The target is maestro heat-like repeat-containing protein family member 2B, from Galliformes.

Target sequence, possibly a single domain: MISLLSHAAEGNFQPVLDTLTIFASRLCKGRHARRSARKKMELNSARAQATRSALMLAHGRLALRASKEQLLARLEGDIVGNILLLYSCSCRDLQNKLALVQSITDLSSAFQAVGDSGRFKPSLKGKLLEILMDLLKEYYLGTPVSPVPLHVVLALEQLR

Starting nanobody binder, numbered sequentially along its chain: EVQLVESGGGLVQAGGSLRLFCAASGFEVHLYRMAWLRQAPGKRREWVADIFFNGHIDYADSVKDRFTISRDNAKNTVSLQMNSLKPEDTAIYFCARRSVLDDREDAAEGGPNTYWGQGTQVTVSS

Predicted complex (target, then binder):
């Protein structure tokens, strides 16, 4: 799914982003069939969480292939907004945390590829830095070993 | 300093309407994820509605089509329009600035970066 959407984006950024937005909305509607613990576990299954992580990564991959104008027009409202919406549906899942960090890293790389004129807006950069710092805070008190802090530090270095 | 002050609560008959307001200071509401939650007597706090910084809105199933969250960036306020009120809507309603890192369904306790207001009481009589 990620690879197919990424290849399709090379000449069709807007249709691909619109499709990703539809999928993000479907996966993150509060409407699920039942609220029973068993059905809630099925909706938060490893498959559902993997699909949400894949869609987050697809947004980052799409940004890497976008033109400067497409990034500046759609980044904050659509790309970042969709990534954060997907994350909020399973924010305690390790794979979603890694997908979030990787997506932010890809966004930073996309702007570096288009040059200095493609820098993040100051307010958006501050928001992304706050997200990364909040993730790091979850691990600073000697929590179980996790790859998340290393990836957060690398993303912070790239956003500087 | 971050402060959230809720207002507009009160007593209303079933089927009636009420509009809640949340005045924010110390930050701009349009830059953050803002939410309404509620706590009925003897129950855990539950999520009601979110509005994300990019304008995306979501509702709990129990209030969908009856409640509307909105914000006024010029006044730096968030509102909750509540229509077709039922006795089970009776609760203390809280405005919150949520972390974008919090699970949308597990809002009851909030994360380490969640800011809360004092709440406003809504009572729906039959």
């Amino acid at each position: 799914m990620i690879s197919l959407l990424s290849h399709a984006a090379e000449g069709n950024f807007q249709p691909v982003l619109d499709t990703l937005t539809i999928f993000a909305s479907r996966l993150c509607k509060g409407r699920h069939a039942r609220r029973s613990a068993r059905k809630k576990m099925e909706l938060n299954s490893a498959r559902a969480q993997a699909t949400r992580s894949a869609l987050m990564l697809a947004h980052g991959r799409l940004a890497l292939r976008a033109s400067k104008e497409q990034l500046l027009a759609r980044l904050e409202g659509d790309i970042v907004g969709n990534i954060l919406l997907l994350y909020s549906c399973s924010c305690r899942d390790l794979q979603n945390k890694l997908a979030l960090v990787q997506s932010i890293t890809d966004l930073s790389s996309a702007f570096q590829a288009v040059g200095d004129s493609g820098r993040f807006k100051p307010s958006l950069k501050g928001k992304l830095l706050e997200i990364l710092m909040d993730l790091l805070k979850e691990y600073y008190l000697g929590t179980p070993v996790s790859p998340v802090p290393l990836h957060v530090v690398l993303a912070l270095e790239q956003l500087r | 300093e971050v402060q959230l002050v809720e207002s507009g609560g009160g007593l209303v008959q079933a089927g009636g309407s009420l509009r809640l307001f949340c005045a924010a200071s110390g930050f701009e509401v349009h830059l953050y994820r803002m939410a309404w939650l509620r706590q009925a007597p003897g129950k855990r706090r539950e999520w009601v509605a979110d509005i994300f910084f990019n304008g995306h809105i979501d509702y709990a199933d129990s209030v969908k089509d009856r409640f509307t969250i909105s914000r006024d960036n010029a006044k730096n306020t968030v509102s909750l329009q509540m229509n077709s009120l039922k006795p089970e809507d009776t609760a203390i309603y809280f405005c919150a600035r949520r972390s974008v890192l919090d699970d949308r369904e597990d809002a009851a306790e909030g994360g380490p970066n969640t800011y809360w207001g004092q709440g406003t009481q809504v009572t729906v009589s039959s």

Every structure and outcome here is a computational prediction, not an assay measurement.

Q: Binder N54, in CDR2, lies against target G77 and G81 and hydrogen-bonds to the G77 backbone. What does N54G do?

A: The prediction is about level, so the start remains the working design. Glycine only grazes those residues, but new contacts, including a hydrogen bond from binder H30 to target E76, may compensate.

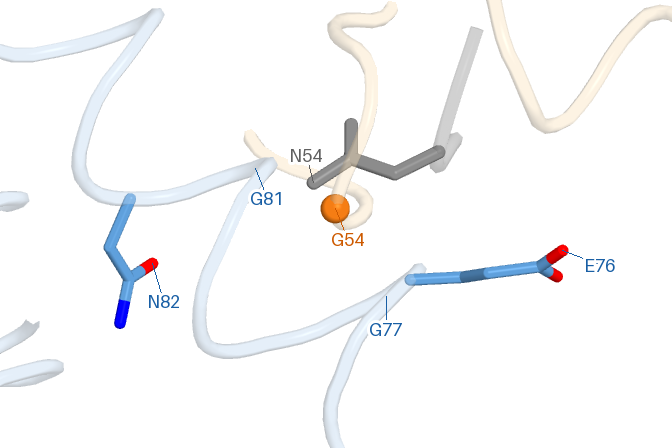
N54G near target G77 and G81, with the old side chain gray, the new residue orange and target residues blue. Dashes in these pictures mark polar contacts in a single prediction; some don't hold up in repeat predictions, and the text doesn't count them.

Q: Binder D103, in CDR3, rests on target C91. How does D103F fare?

A: The modelled interaction gets weaker, and the mutation is dropped. The mutant has no reliable placement, so contacts cannot explain why.

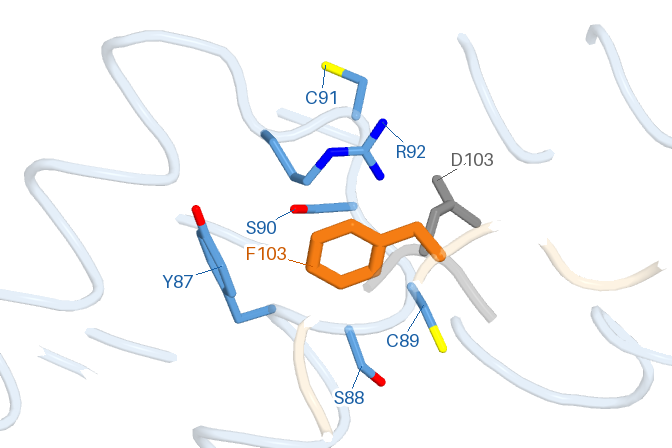
D103F beside target C91 and R92.

Q: Binder E105, in CDR3, makes no consistent target contact. Does E105H matter?

A: It comes out behind in the prediction and is discarded. Its binding position is uncertain, leaving the cause open.

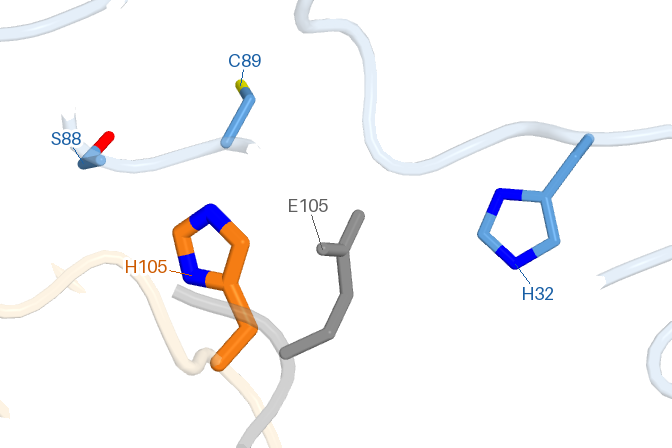
E105H laid onto the earlier pose, near target H32, S88 and C89.

Q: Binder D58, in CDR2, only brushes target C28, K29 and G30. What follows from D58Q?

A: The modelled interaction weakens, so D58 stays. No dependable pose emerges, though losing a negative charge near target K29 may contribute.

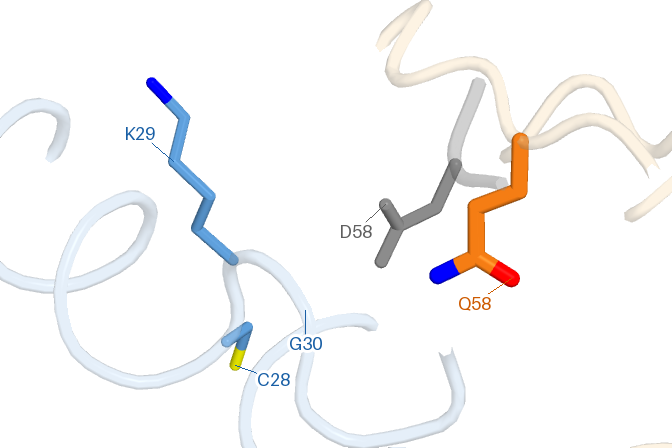
D58Q beside target C28, K29 and G30.

Q: Binder F52, in CDR2, sits against L85 on a target helix. What is the effect of F52V?

A: The mutant falls behind in the prediction, and F52 is kept. The pose is unreliable, but valine may be too short to cover the leucine as the ring does.

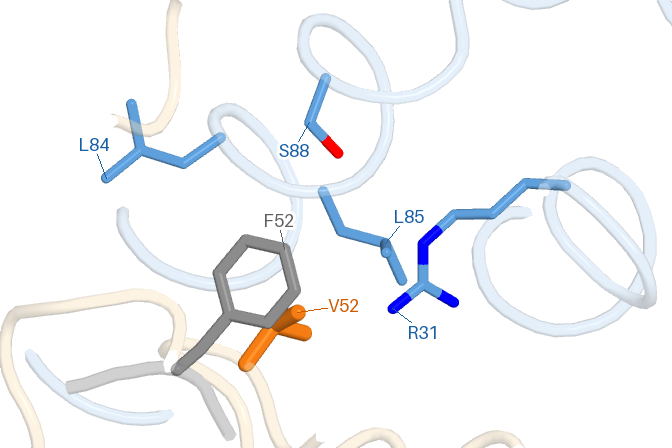
F52V near target L84, L85 and S88.

Q: Binder H56, in CDR2, touches target L85, while binder L101, in CDR3, meets target Y87, D134 and L135. What happens with H56M and L101M together?

A: This mutant comes out far ahead in the prediction and becomes the working design. The pose shifts: M56 spans target S25, C28, K29 and L85, and M101 meets target Y87, L135 and E138. Flexible, nonpolar methionine may fit these largely helical surfaces better, but neither mutation can be credited alone.

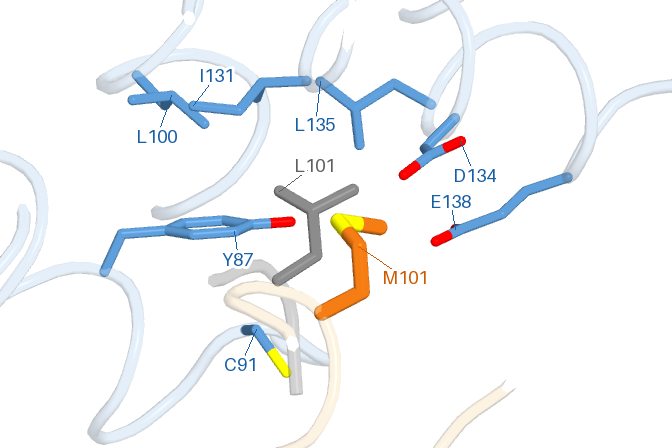
L101M among target Y87, D134, L135 and E138.

Q: In CDR1, binder H30 and R33 hydrogen-bond to target E76 and H32, respectively. Binder D103 now contacts target R31 and C91 and forms a salt bridge with R92. How do H30K, R33Y and D103W fare?

A: The modelled interaction gets much weaker, and none is kept. K30 pairs with target E76 but approaches the like charge of K121, while Y33 still bonds to target H32. W103 lies on target S88, S90 and R92 without the salt bridge. That loss and the repulsion may both count.

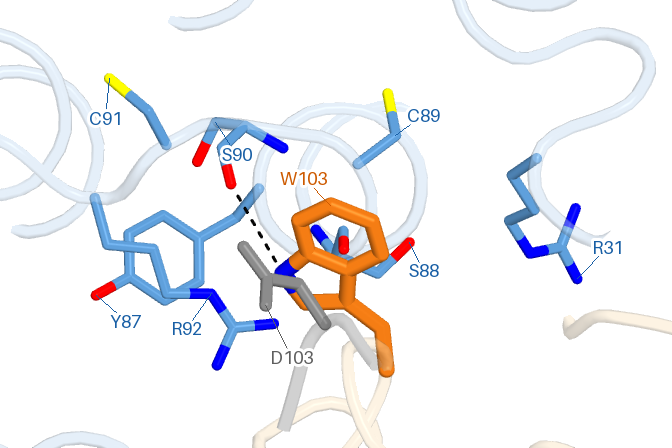
D103W beside target S88, S90 and R92.

Q: In CDR3, binder R104 grazes target H32, binder E105 skims target R31, H32 and K40, and binder A107 has no regular partner. What do R104P, E105D and A107F do?

A: They come out ahead in the prediction and join the working design. P104 rests on target R31 and C89, D105 forms a salt bridge with R31, and F107 covers target H32 and A33. A closer fit to this target loop probably helps, though the individual shares are unknown.

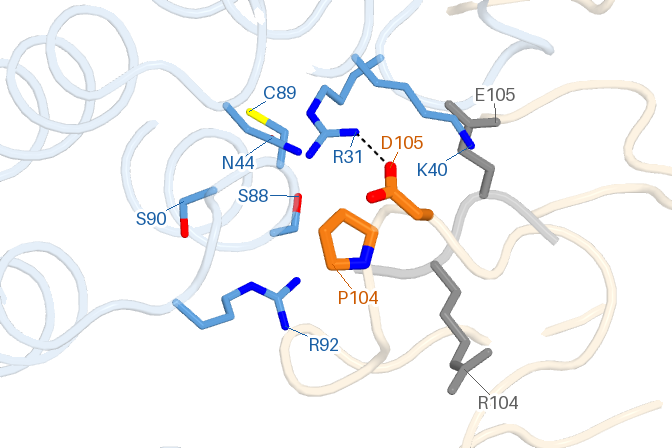
R104P and E105D near target R31 and C89.

Q: Binder L31, in CDR1, contacts target S123, L124 and K127. Binder M101 meets target R92, I131, D134 and L135, and binder D105 pairs with target R31. What about L31V, M101W and D105Y?

A: The mutant lands far behind in the prediction and is set aside. W101 adds contacts, but V31 hardly reaches the target, and Y105 trades the salt bridge for a hydrogen bond to target N44. These losses may outweigh anything tryptophan offers.

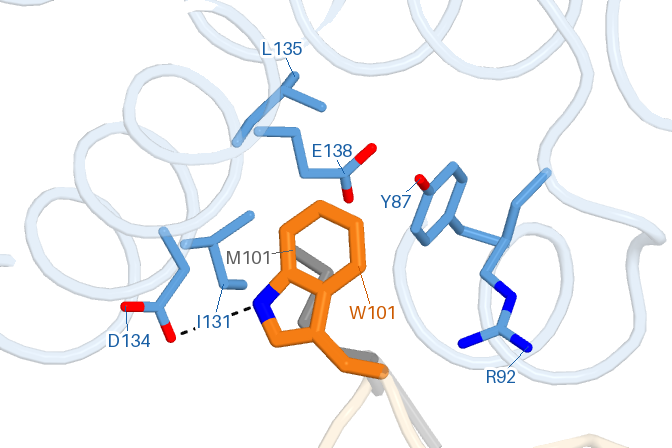
M101W among target Y87, I131, D134 and L135.

Q: Binder F107 lies over target H32 and A33. What does F107L change?

A: The modelled interaction gets stronger, making this the working design. Leucine retains only the H32 contact. A smaller nonpolar group may sit more comfortably there, but the contacts alone do not explain the gain.

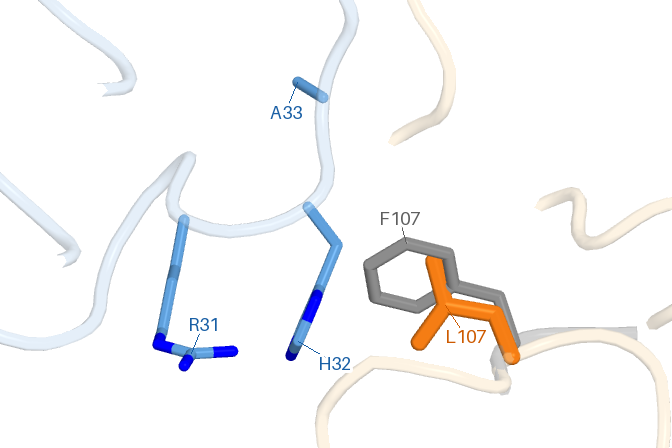
F107L beside target R31, H32 and A33.

Q: Binder N54 now touches target G81 and hydrogen-bonds to N82, while binder D58 leans on target K29 and bonds to the G30 backbone. Binder M101 nestles among target Y87, I131, D134 and L135. How do N54G, D58E and M101F compare?

A: They come out behind in the prediction and are dropped. E58 and F101 keep the same partners, but G54 loses the bond to target N82. That may matter in this pose, although N54G alone is neutral in the starting design.

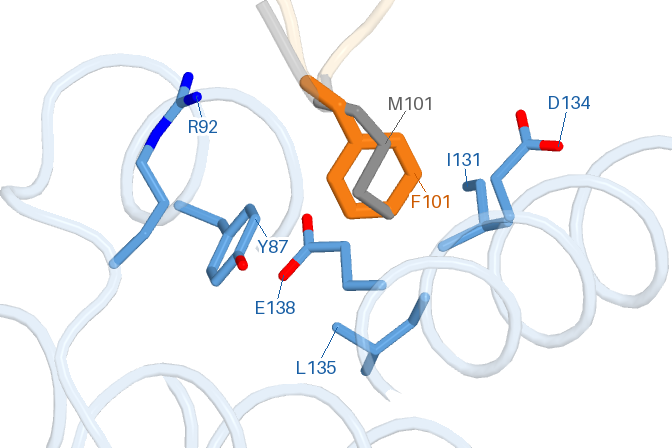
M101F among target Y87, I131, D134 and L135.

Q: Binder L31 contacts target E76, S123 and K127, and binder Y32 lies along target K127 and hydrogen-bonds to E130. What comes of L31F and Y32R?

A: The modelled interaction weakens, leaving the working design unchanged. F31 touches target E76 and K127. R32 gains a salt bridge with target E130 but sits near the positive K127, which may cancel the benefit. Binder H30 also loses its bond to target E76.

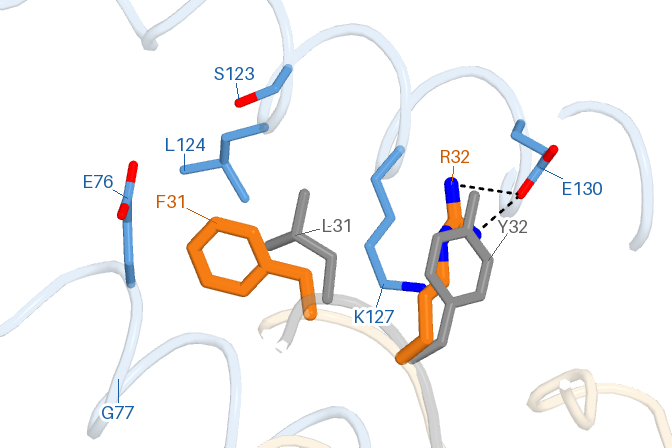
L31F and Y32R near target E76, K127 and E130.

Q: Binder P104 touches target C89 and R92, and its backbone bonds to target H32. Binder N54 and D58 still bond to target N82 and G30. What happens with N54G, D58E and P104I?

A: The prediction puts this mutant behind, so it is discarded. I104 meets target H32, S88 and C89, E58 shifts from target K29 to H32, and G54 again loses its hydrogen bond. Both mutants containing N54G with D58E do worse, which casts suspicion on the pair without isolating it.

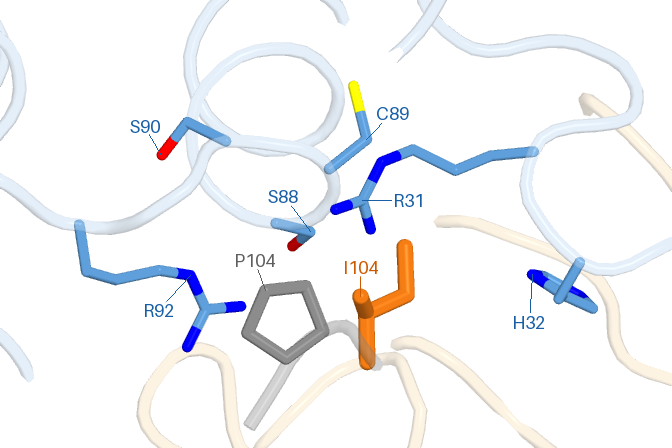
P104I beside target H32, S88 and C89.

Q: Binder Y32, N54 and D105 make polar contacts with target E130, N82 and R31, respectively. What do Y32S, N54L and D105E do?

A: The modelled interaction gets far weaker, and all three are dropped. No trustworthy pose is found. Serine's short reach and leucine's nonpolar side chain might cost two hydrogen bonds.

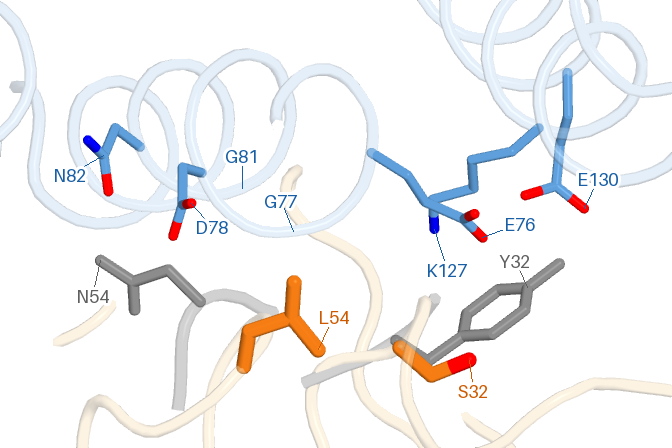
N54L and Y32S laid onto the earlier pose, near target G81, N82, K127 and E130.

Q: Binder H30 and N54 bond to target E76 and N82, and binder L107 rests on target H32. How do H30K, N54Y and L107Q fare?

A: They come out behind in the prediction and are not kept. Y54 now bonds to target E76, and Q107 to target H32. K30 loses E76 and again nears target K121, so repulsion is a plausible contributor.

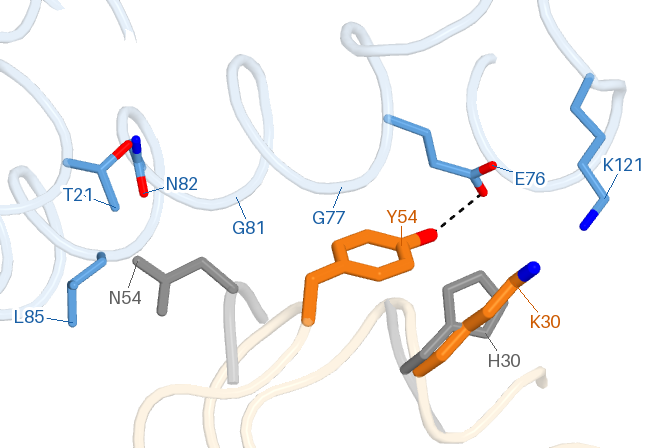
N54Y and H30K near target E76, G77 and K121.

Q: Binder D58 lies against target K29 and bonds to the G30 backbone. What does D58N do alone?

A: The modelled interaction gets weaker, so aspartate stays. N58 merely brushes target G30, and binder M56 and I57 lose their contacts with target K29. Since asparagine is similar in size, the charge probably matters, consistent with D58Q.

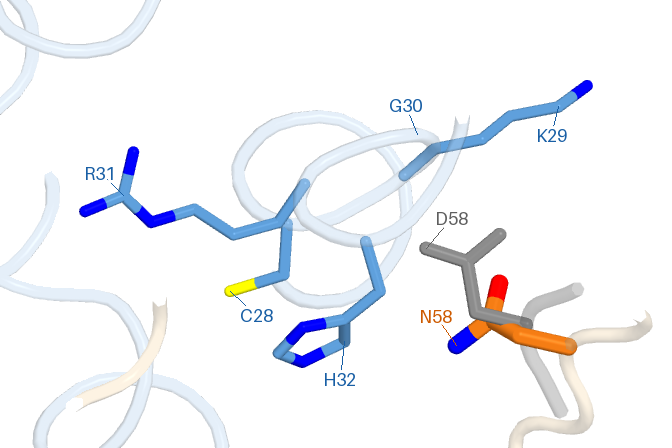
D58N beside target K29 and G30.

The best design carries H56M, L101M, R104P, E105D and A107L, and comes out far ahead of the start in the prediction, with a confidently modelled interface.

Final sequence: EVQLVESGGGLVQAGGSLRLFCAASGFEVHLYRMAWLRQAPGKRREWVADIFFNGMIDYADSVKDRFTISRDNAKNTVSLQMNSLKPEDTAIYFCARRSVMDDPDDLAEGGPNTYWGQGTQVTVSS

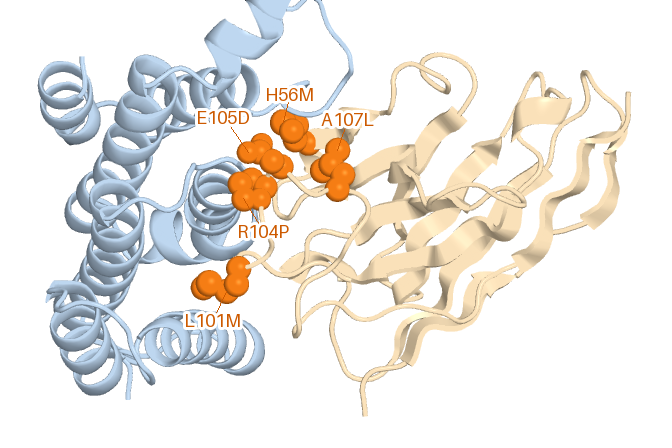
The final complex, with the target pale blue, the binder pale orange and side chains that differ from the start as orange spheres.

The predictions favor nonpolar binder side chains against the target's helices: F52, F53 and M56 around target L85, and V100 and M101 around target I131. Along the target's basic loop, they favor binder aspartates at 58 and 105, facing target K29 and R31, and leucine over phenylalanine at 107, against target H32. The two methionines are supported only as a pair, and binder P104 and D105 only as part of a group.

The predictions also favor keeping the hydrogen bonds from binder H30, Y32 and N54 to target E76, E130 and N82, though that evidence comes from combined mutations. They argue against shrinking binder F52, neutralizing binder D58, putting aromatic rings at binder 103 or 105, and placing positive charges beside target K121 or K127.